The target was a DUF2267 domain-containing protein from Marinobacter.

Target sequence: MQSSINIVDHNIKTINTWLNDISNELDGIGEEEAWARLKAVLQTLRDRITVTEAADFAAQLPIIVRGLYFEGWHPAETPHKWRDRADYMDAFNHKLEGEANGEETLKAVLRVLDRHLDSNELIQIKEMHPKELWDLWPQ

Starting nanobody sequence: EVQLVESGGGLVQPGRSLTLSCAASGSTISGYLMGWYRQAPGKQRELVAAIILLLTGYADSVKGRFTISRDNAKNSIYLQMNSLRPEDTALYYCARSSLLDLRPAYWGQGTQVTVSS

Folding the sequences together gives this model.
């Protein structure tokens, strides 16, 4: 297969590793369910921070994950200032289509992101959130 | 059920351009790997262009001449084929993979492209 197609194949294999990890964290959920949860977490992080912060974080993501992160983004409407834990979790739960236990999902996906991203990058995103939310991130 | 319908094929002279379209129904194409394949008589079907989110890929034989694109609002992908050559003569298929799988799960019926003088 030619080099440009090989790049697509490589990136698919990379994101499959992330989805397998999410599945394992959430009791073996299917690949489409893991994809939906990754999307919801990434887009919640995206919508809570400024455009500049979102662009800086995106630069650290694998290209397919970056595409998912930016899908449907309306920067003029961000950042959303979800003021407390209840507002934040409500916003996240609205992005989860028909699934329960949003806090368990959010924590699990953040653990997977922590394994795959530079630790400083995820810590920077954490620090852009109110301190009452910091227990959602891995310690 | 996912259905894919190709259109835009035809008979063209070498050096000319043609745009293929693939309309999907039954499910969104957003987030899935989509591809254009071609099969010339007596040859194996080959992937010529692929797209997933922001990422595109091309076979070396078509790179620089063909461009794959996606319109999520129309649930469609396209293949712009420039500087066509007789070697591009083939039945062109649109395909959608299962989530994050390079192998296609759904195929269209194909649209014929013939490049000859």

Binding was never measured, and all structures and outcomes described here are computed predictions.

## Mutant 1: positions 30 and 32

In the binder's CDR1 (numbered sequentially along the chain), serine 30 was changed to phenylalanine and tyrosine 32 to phenylalanine. They had hydrogen-bonded to target Glu71 and Glu32, respectively. The double change was predicted to hurt binding badly, and the starting design was retained. The mutant could not be placed confidently on the target. Losing both hydroxyls probably mattered, though their effects could not be separated.

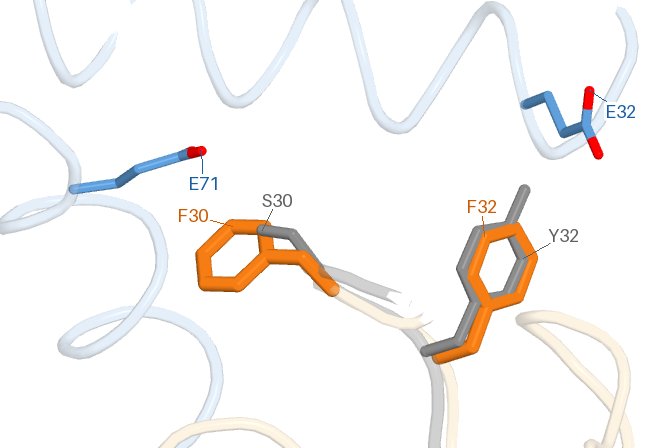
Serine 30 and tyrosine 32 to phenylalanine, with old side chains gray, new ones orange, and target Glu32 and Glu71 blue. Dashes in these pictures mark polar contacts in a single prediction; the text counts only contacts that most of the models share.

## Mutant 2: position 31

Binder glycine 31, which only grazed target Trp35 and Glu71, was changed to aspartate. Predicted association was strongly disfavored relative to the starting design, and the mutation was dropped. No reliable binding geometry emerged, so contacts could not explain the loss.

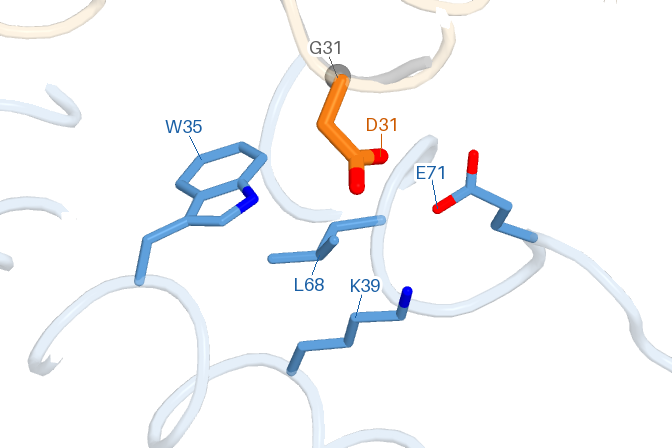
Glycine 31 to aspartate, laid onto the earlier design's pose, with target Trp35, Lys39, Leu68 and Glu71.

## Mutant 3: position 101

In CDR3, aspartate 101, in marginal contact with target Ile12, was changed to serine. In the model, this made the binder stickier, and the mutant became the best design so far. Serine was just as peripheral, and binder Leu33 lost its contact with Ile12, so the contacts did not account for the gain. Removing a charge near the interface may have helped.

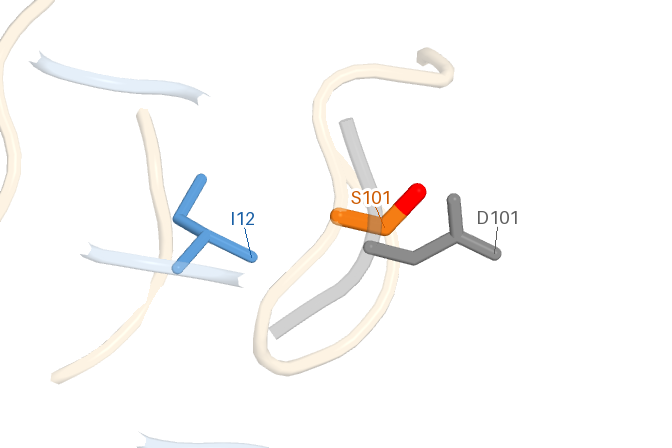
Aspartate 101 to serine, with target Ile12.

## Mutant 4: positions 56 and 58

In CDR2, threonine 56 was changed to glutamine and tyrosine 58 to leucine. The threonine had skimmed target Ser4 and Val8, while the tyrosine had a backbone hydrogen bond to Ser4. Interaction was predicted to be disfavored, and neither mutation was kept. Both new residues made backbone hydrogen bonds with target Ser3, and Leu58 also bonded to the backbone of target Ile5 and rested against Gln2. This rearranged pairing with the target's N-terminus apparently did not make up for the original.

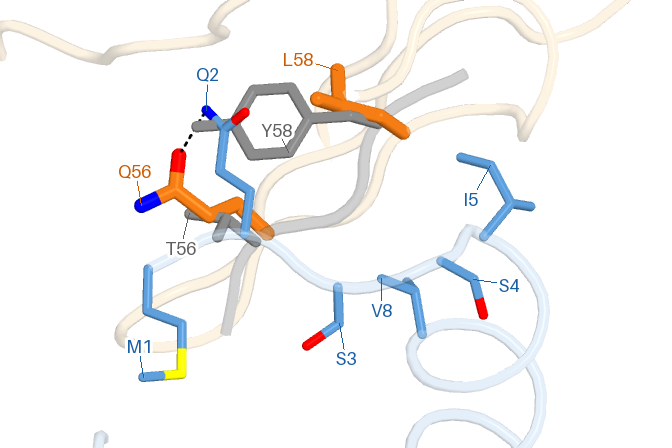
Threonine 56 to glutamine and tyrosine 58 to leucine, with target Met1 through Ile5 and Val8.

## Mutant 5: position 56

Binder threonine 56, at the fringe of target Ser4 and Val8, was changed to leucine. The resulting binder was expected to grip about as firmly as the best design so far, and threonine stayed. Leucine made the same glancing contacts, probably burying too little surface for its hydrophobicity to count.

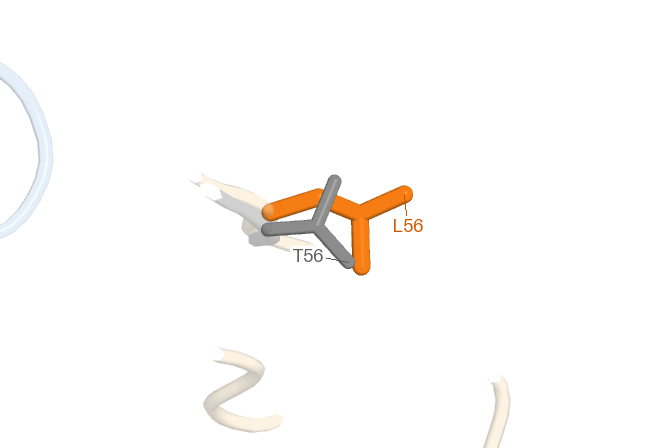
Threonine 56 to leucine, with no target residue close enough to be drawn.

## Mutant 6: position 99

CDR3 leucine 99, which lay against target Glu31, Glu32 and Trp35, was changed to tryptophan. The change was computed to be roughly neutral for binding and was not adopted. Tryptophan kept the contacts with Glu32 and Trp35 but not Glu31, and binder Leu100 came away from target Leu19. The site seemed to accept a larger ring without profiting from it.

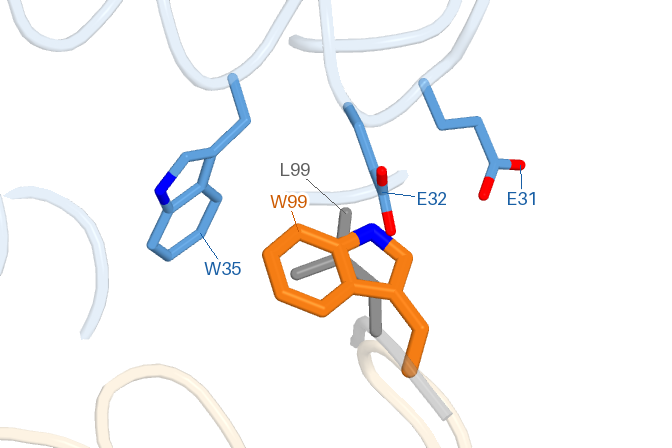
Leucine 99 to tryptophan, with target Glu31, Glu32 and Trp35.

## Mutant 7: position 100

Binder leucine 100 was changed to asparagine. It had touched target Ile15, Asn16, Leu19 and Trp35, with a backbone hydrogen bond to Asn16. Modelled association was disfavored relative to the best design so far, so leucine remained. Asparagine held on to Asn16 but lost the three hydrophobic partners, a patch that probably suited a polar amide poorly.

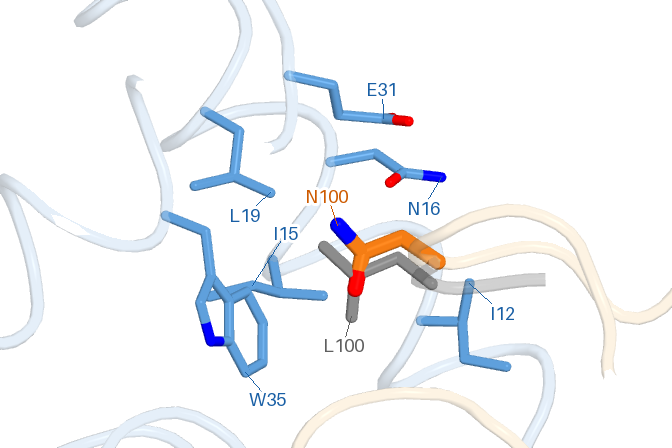
Leucine 100 to asparagine, with target Ile15, Asn16, Leu19 and Trp35.

## Mutant 8: position 53

CDR2 leucine 53, nestled among target Trp35, Ile64, Gly67 and Leu68, was changed to isoleucine. This rendered the modelled binder far less sticky, and it was discarded. Isoleucine reached only Trp35 and Gly67, and neighboring binder Leu54 lost target Arg66 and Gly67. Because the two side chains are isomers, shape was the likely cause: branching closer to the backbone seemed to spoil the fit against the target's helices.

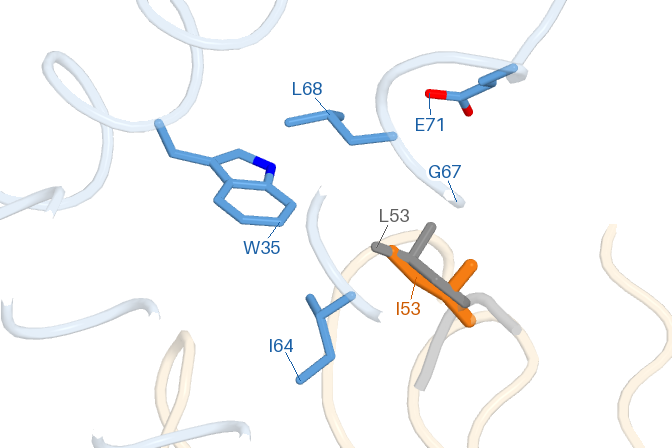
Leucine 53 to isoleucine, with target Trp35, Ile64, Gly67 and Leu68.

## Mutant 9: position 100

Binder leucine 100, in contact with target Ile15, Asn16, Leu19 and Trp35, was changed to phenylalanine. This yielded a binder predicted to grip much less firmly, which was set aside. The backbone bond to Asn16 survived, but the ring lay against target Leu19 and Glu31, away from Ile15 and Trp35, and binder Leu99 lost Glu31. The rigid ring was probably too bulky to sit where leucine had.

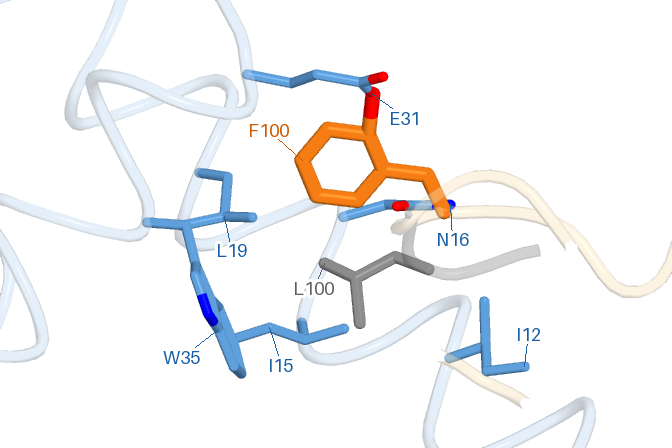
Leucine 100 to phenylalanine, with target Ile15, Asn16, Leu19, Glu31 and Trp35.

## Mutant 10: position 102

CDR3 leucine 102, which rested on target Asp9 and Ile12, was changed to lysine. The computed interaction was disfavored, and leucine was retained. Lysine kept the Ile12 contact and formed a salt bridge with Asp9, but also came close to target Lys13. Elsewhere, binder Arg96 paired with target Glu32, while binder Leu99 lost target Glu31 and Glu32, and binder Leu54 lost target Arg66. Charge repulsion and disturbed packing may have outweighed the new salt bridges.

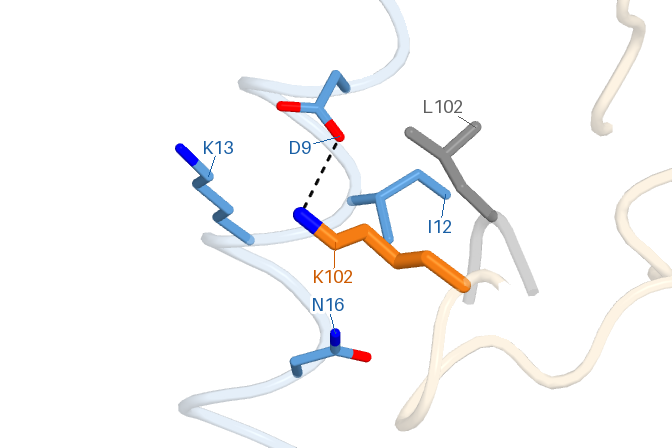
Leucine 102 to lysine, with the old binder laid onto the new pose beside target Asp9, Ile12 and Lys13.

## Mutant 11: positions 53 and 54

Binder leucine 53 was changed to glutamate and leucine 54 to tryptophan. The first had contacted target Trp35, Ile64, Gly67 and Leu68, and the second Arg66 and Gly67. The pair was predicted to hurt binding severely and was rejected. Glutamate retained only Ile64, tryptophan lay against target Arg66 and Phe70, and binder Ser30 lost its bond to target Glu71. A charge in the hydrophobic patch was a plausible cause, although the tryptophan may have contributed.

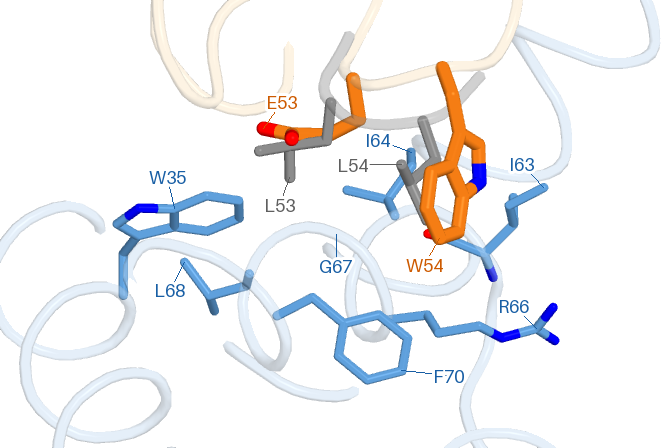
Leucine 53 to glutamate and leucine 54 to tryptophan, with target Trp35, Ile64, Arg66, Gly67, Leu68 and Phe70.

## Mutant 12: position 59

CDR2 alanine 59, which just brushed target Ile5, was changed to tyrosine. Predicted association was heavily disfavored relative to the best design so far, and alanine stayed. Tyrosine actually made fuller contact with Ile5, so the contacts left this result unexplained.

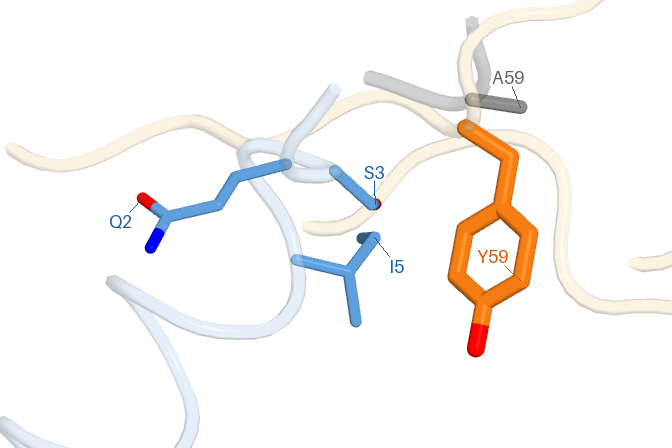
Alanine 59 to tyrosine, with target Gln2, Ser3 and Ile5.

## Mutant 13: position 100

Binder leucine 100, set against target Ile15, Asn16, Leu19 and Trp35, was changed to alanine. In the prediction, the binder became stickier, and Ala100 joined Ser101 in the best design so far. Only the backbone hydrogen bond to Asn16 remained, so added contact was not the explanation. A small nonpolar residue may have let the loop settle without the bulk of leucine or phenylalanine or the polarity of asparagine.

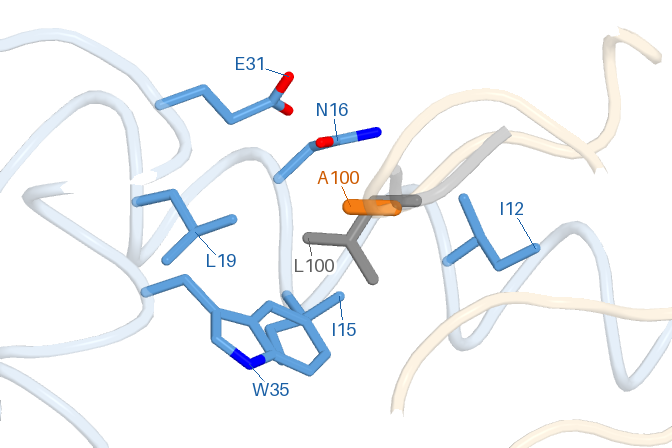
Leucine 100 to alanine, with target Ile15, Asn16, Leu19 and Trp35.

## Mutant 14: positions 57 and 99

Binder glycine 57 was changed to alanine and leucine 99 to phenylalanine. The glycine had lightly touched target Ser4, Ile5 and Val8, and the leucine had lain on Glu31, Glu32 and Trp35. Interaction was expected to be disfavored, and both mutations were dropped. Alanine pressed against Ser4 and Ile5, while phenylalanine added target Leu19 to leucine's partners. The broader contacts neither explained the loss nor showed which mutation caused it.

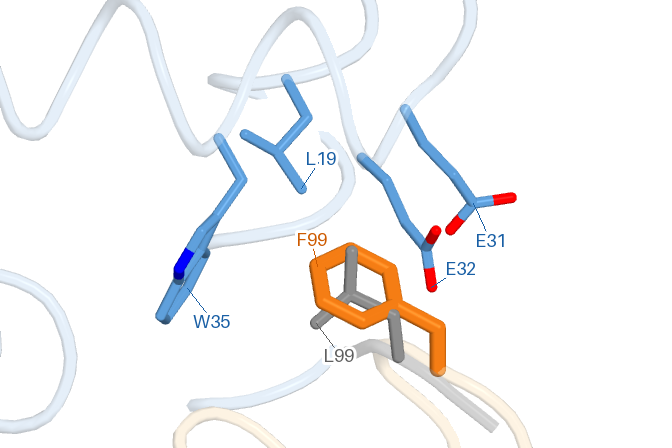
Leucine 99 to phenylalanine, with target Leu19, Glu31, Glu32 and Trp35.

## Mutant 15: position 99

Binder leucine 99, lying across target Glu31, Glu32 and Trp35, was changed to alanine. The mutant was predicted to grip far less firmly than the best design so far and was not kept. Alanine scarcely reached target Ile12 and Trp35, and binder Leu54 lost target Arg66. Unlike position 100, this position seemed to need a substantial side chain to reach the target.

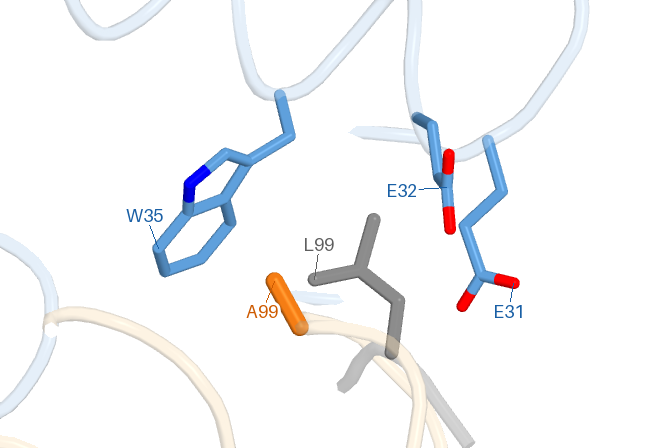
Leucine 99 to alanine, with target Glu31, Glu32 and Trp35.

## Mutant 16: position 55

CDR2 leucine 55, tucked among target Val8, Asn11, Ile63 and Ile64, was changed to tryptophan. The change greatly hurt predicted binding, so leucine was retained. The model found no dependable placement for the mutant. Tryptophan was probably too large for this space between helices.

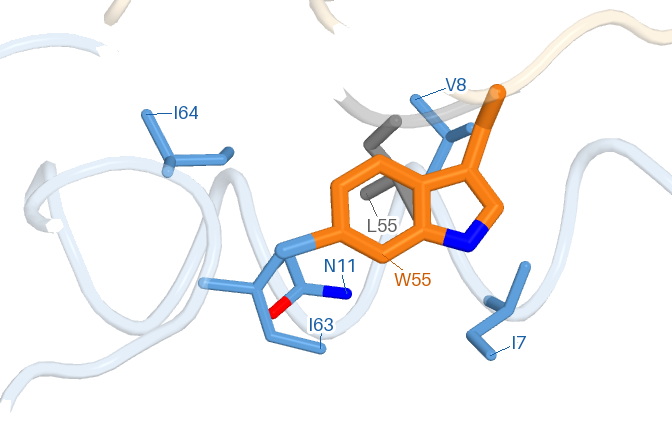
Leucine 55 to tryptophan, with target Val8, Asn11, Ile63 and Ile64.

## Mutant 17: positions 31 and 99

Binder glycine 31 was changed to aspartate and leucine 99 to isoleucine. The glycine had grazed target Trp35, and the leucine had contacted Glu31, Glu32 and Trp35. Modelled association was favored over the best design so far, and both mutations were carried forward.

Aspartate lay against Trp35, hydrogen-bonded to it and formed a salt bridge with target Lys39. Isoleucine kept leucine's partners, binder Ala100 gained contact with Trp35, and binder Leu102 lost target Ile12. The new polar bonds may have helped, but the same aspartate had fared very poorly alone in the starting design. Its effect apparently depended on Ile99, Ala100 or Ser101, and neither new mutation could be credited separately.

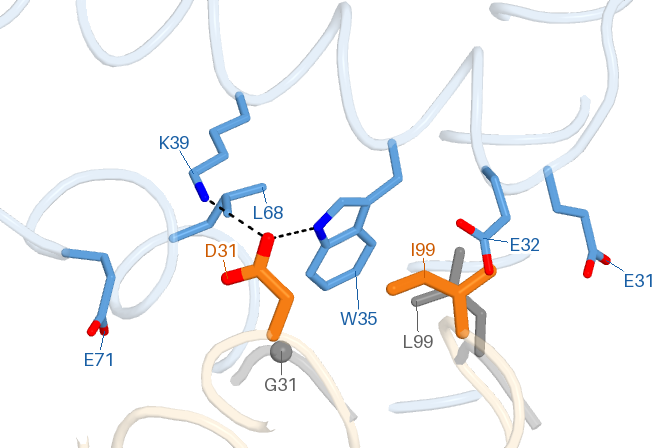
Glycine 31 to aspartate and leucine 99 to isoleucine, with target Glu31, Glu32, Trp35 and Lys39.

## Mutant 18: positions 32 and 100

Binder tyrosine 32 was changed to histidine and alanine 100 to serine. The tyrosine had hydrogen-bonded to target Glu32, while the alanine had touched Trp35 and made a backbone bond to Asn16. Interaction was predicted to be strongly disfavored, and neither mutation was adopted. Histidine still bonded to Glu32. Serine bonded to target Asn16 and Glu31 but left Trp35, and binder Ile99 lost Glu31. Trading packing for polar bonds may have been costly, though histidine could also have been responsible.

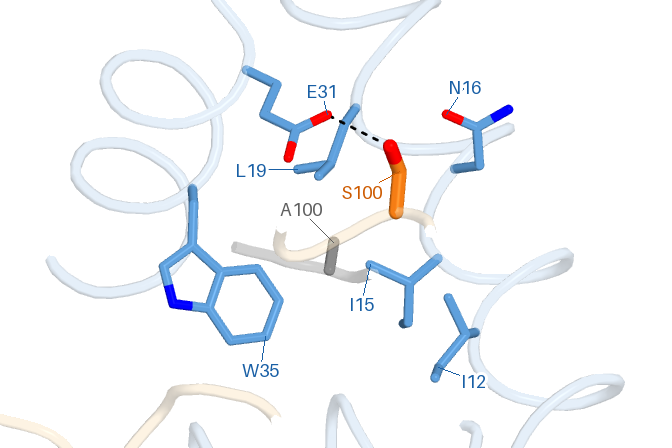
Alanine 100 to serine, with target Asn16, Glu31 and Trp35.

## The resulting design

The best design overall was mutant 17, which carried glycine 31 to aspartate, leucine 99 to isoleucine, leucine 100 to alanine and aspartate 101 to serine. It was predicted to bind far better than the starting nanobody, and its interface was modelled with confidence.

Final sequence: EVQLVESGGGLVQPGRSLTLSCAASGSTISDYLMGWYRQAPGKQRELVAAIILLLTGYADSVKGRFTISRDNAKNSIYLQMNSLRPEDTALYYCARSSIASLRPAYWGQGTQVTVSS

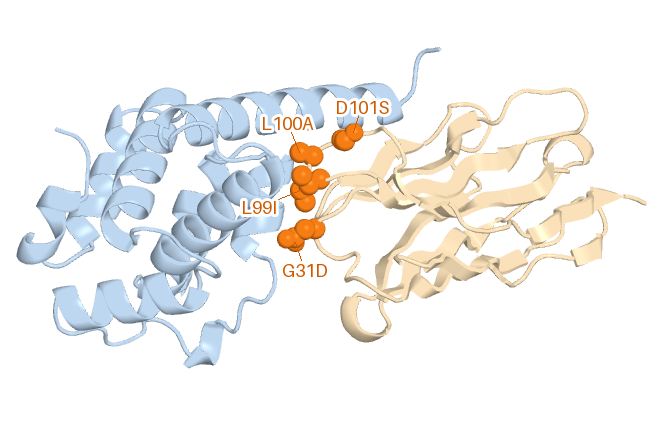
The whole final complex, with the target pale blue, the binder pale orange and side chains that differ from the start as orange spheres.

## What this target wants from a binder

The predictions favored a closely fitted hydrophobic CDR2. Binder Leu53 sat among target Trp35, Ile64, Gly67 and Leu68, binder Leu54 lay on target Ile63, Arg66 and Gly67, and binder Leu55 spanned target Val8, Asn11, Ile63 and Ile64. In CDR3, they favored a medium-sized aliphatic residue at 99 against target Glu31, Glu32 and Trp35, alanine at 100 with its backbone bond to target Asn16, and serine over aspartate at 101.

Polar contacts surrounded this core: binder Tyr32 to target Glu32, the backbone of binder Tyr58 to target Ser4 and, alongside the revised CDR3, binder Asp31 to target Trp35 and Lys39.

The predictions disfavored isoleucine at binder position 53, large aromatics at 55, 59 and 100, alanine at 99, asparagine at 100 and lysine at 102. Paired mutations also cautioned, less directly, against a charge at 53, serine at 100 and removing the hydroxyls at 30 and 32. Overall, predicted binding appeared to reward side chains that fitted their sites more than those that simply added contacts.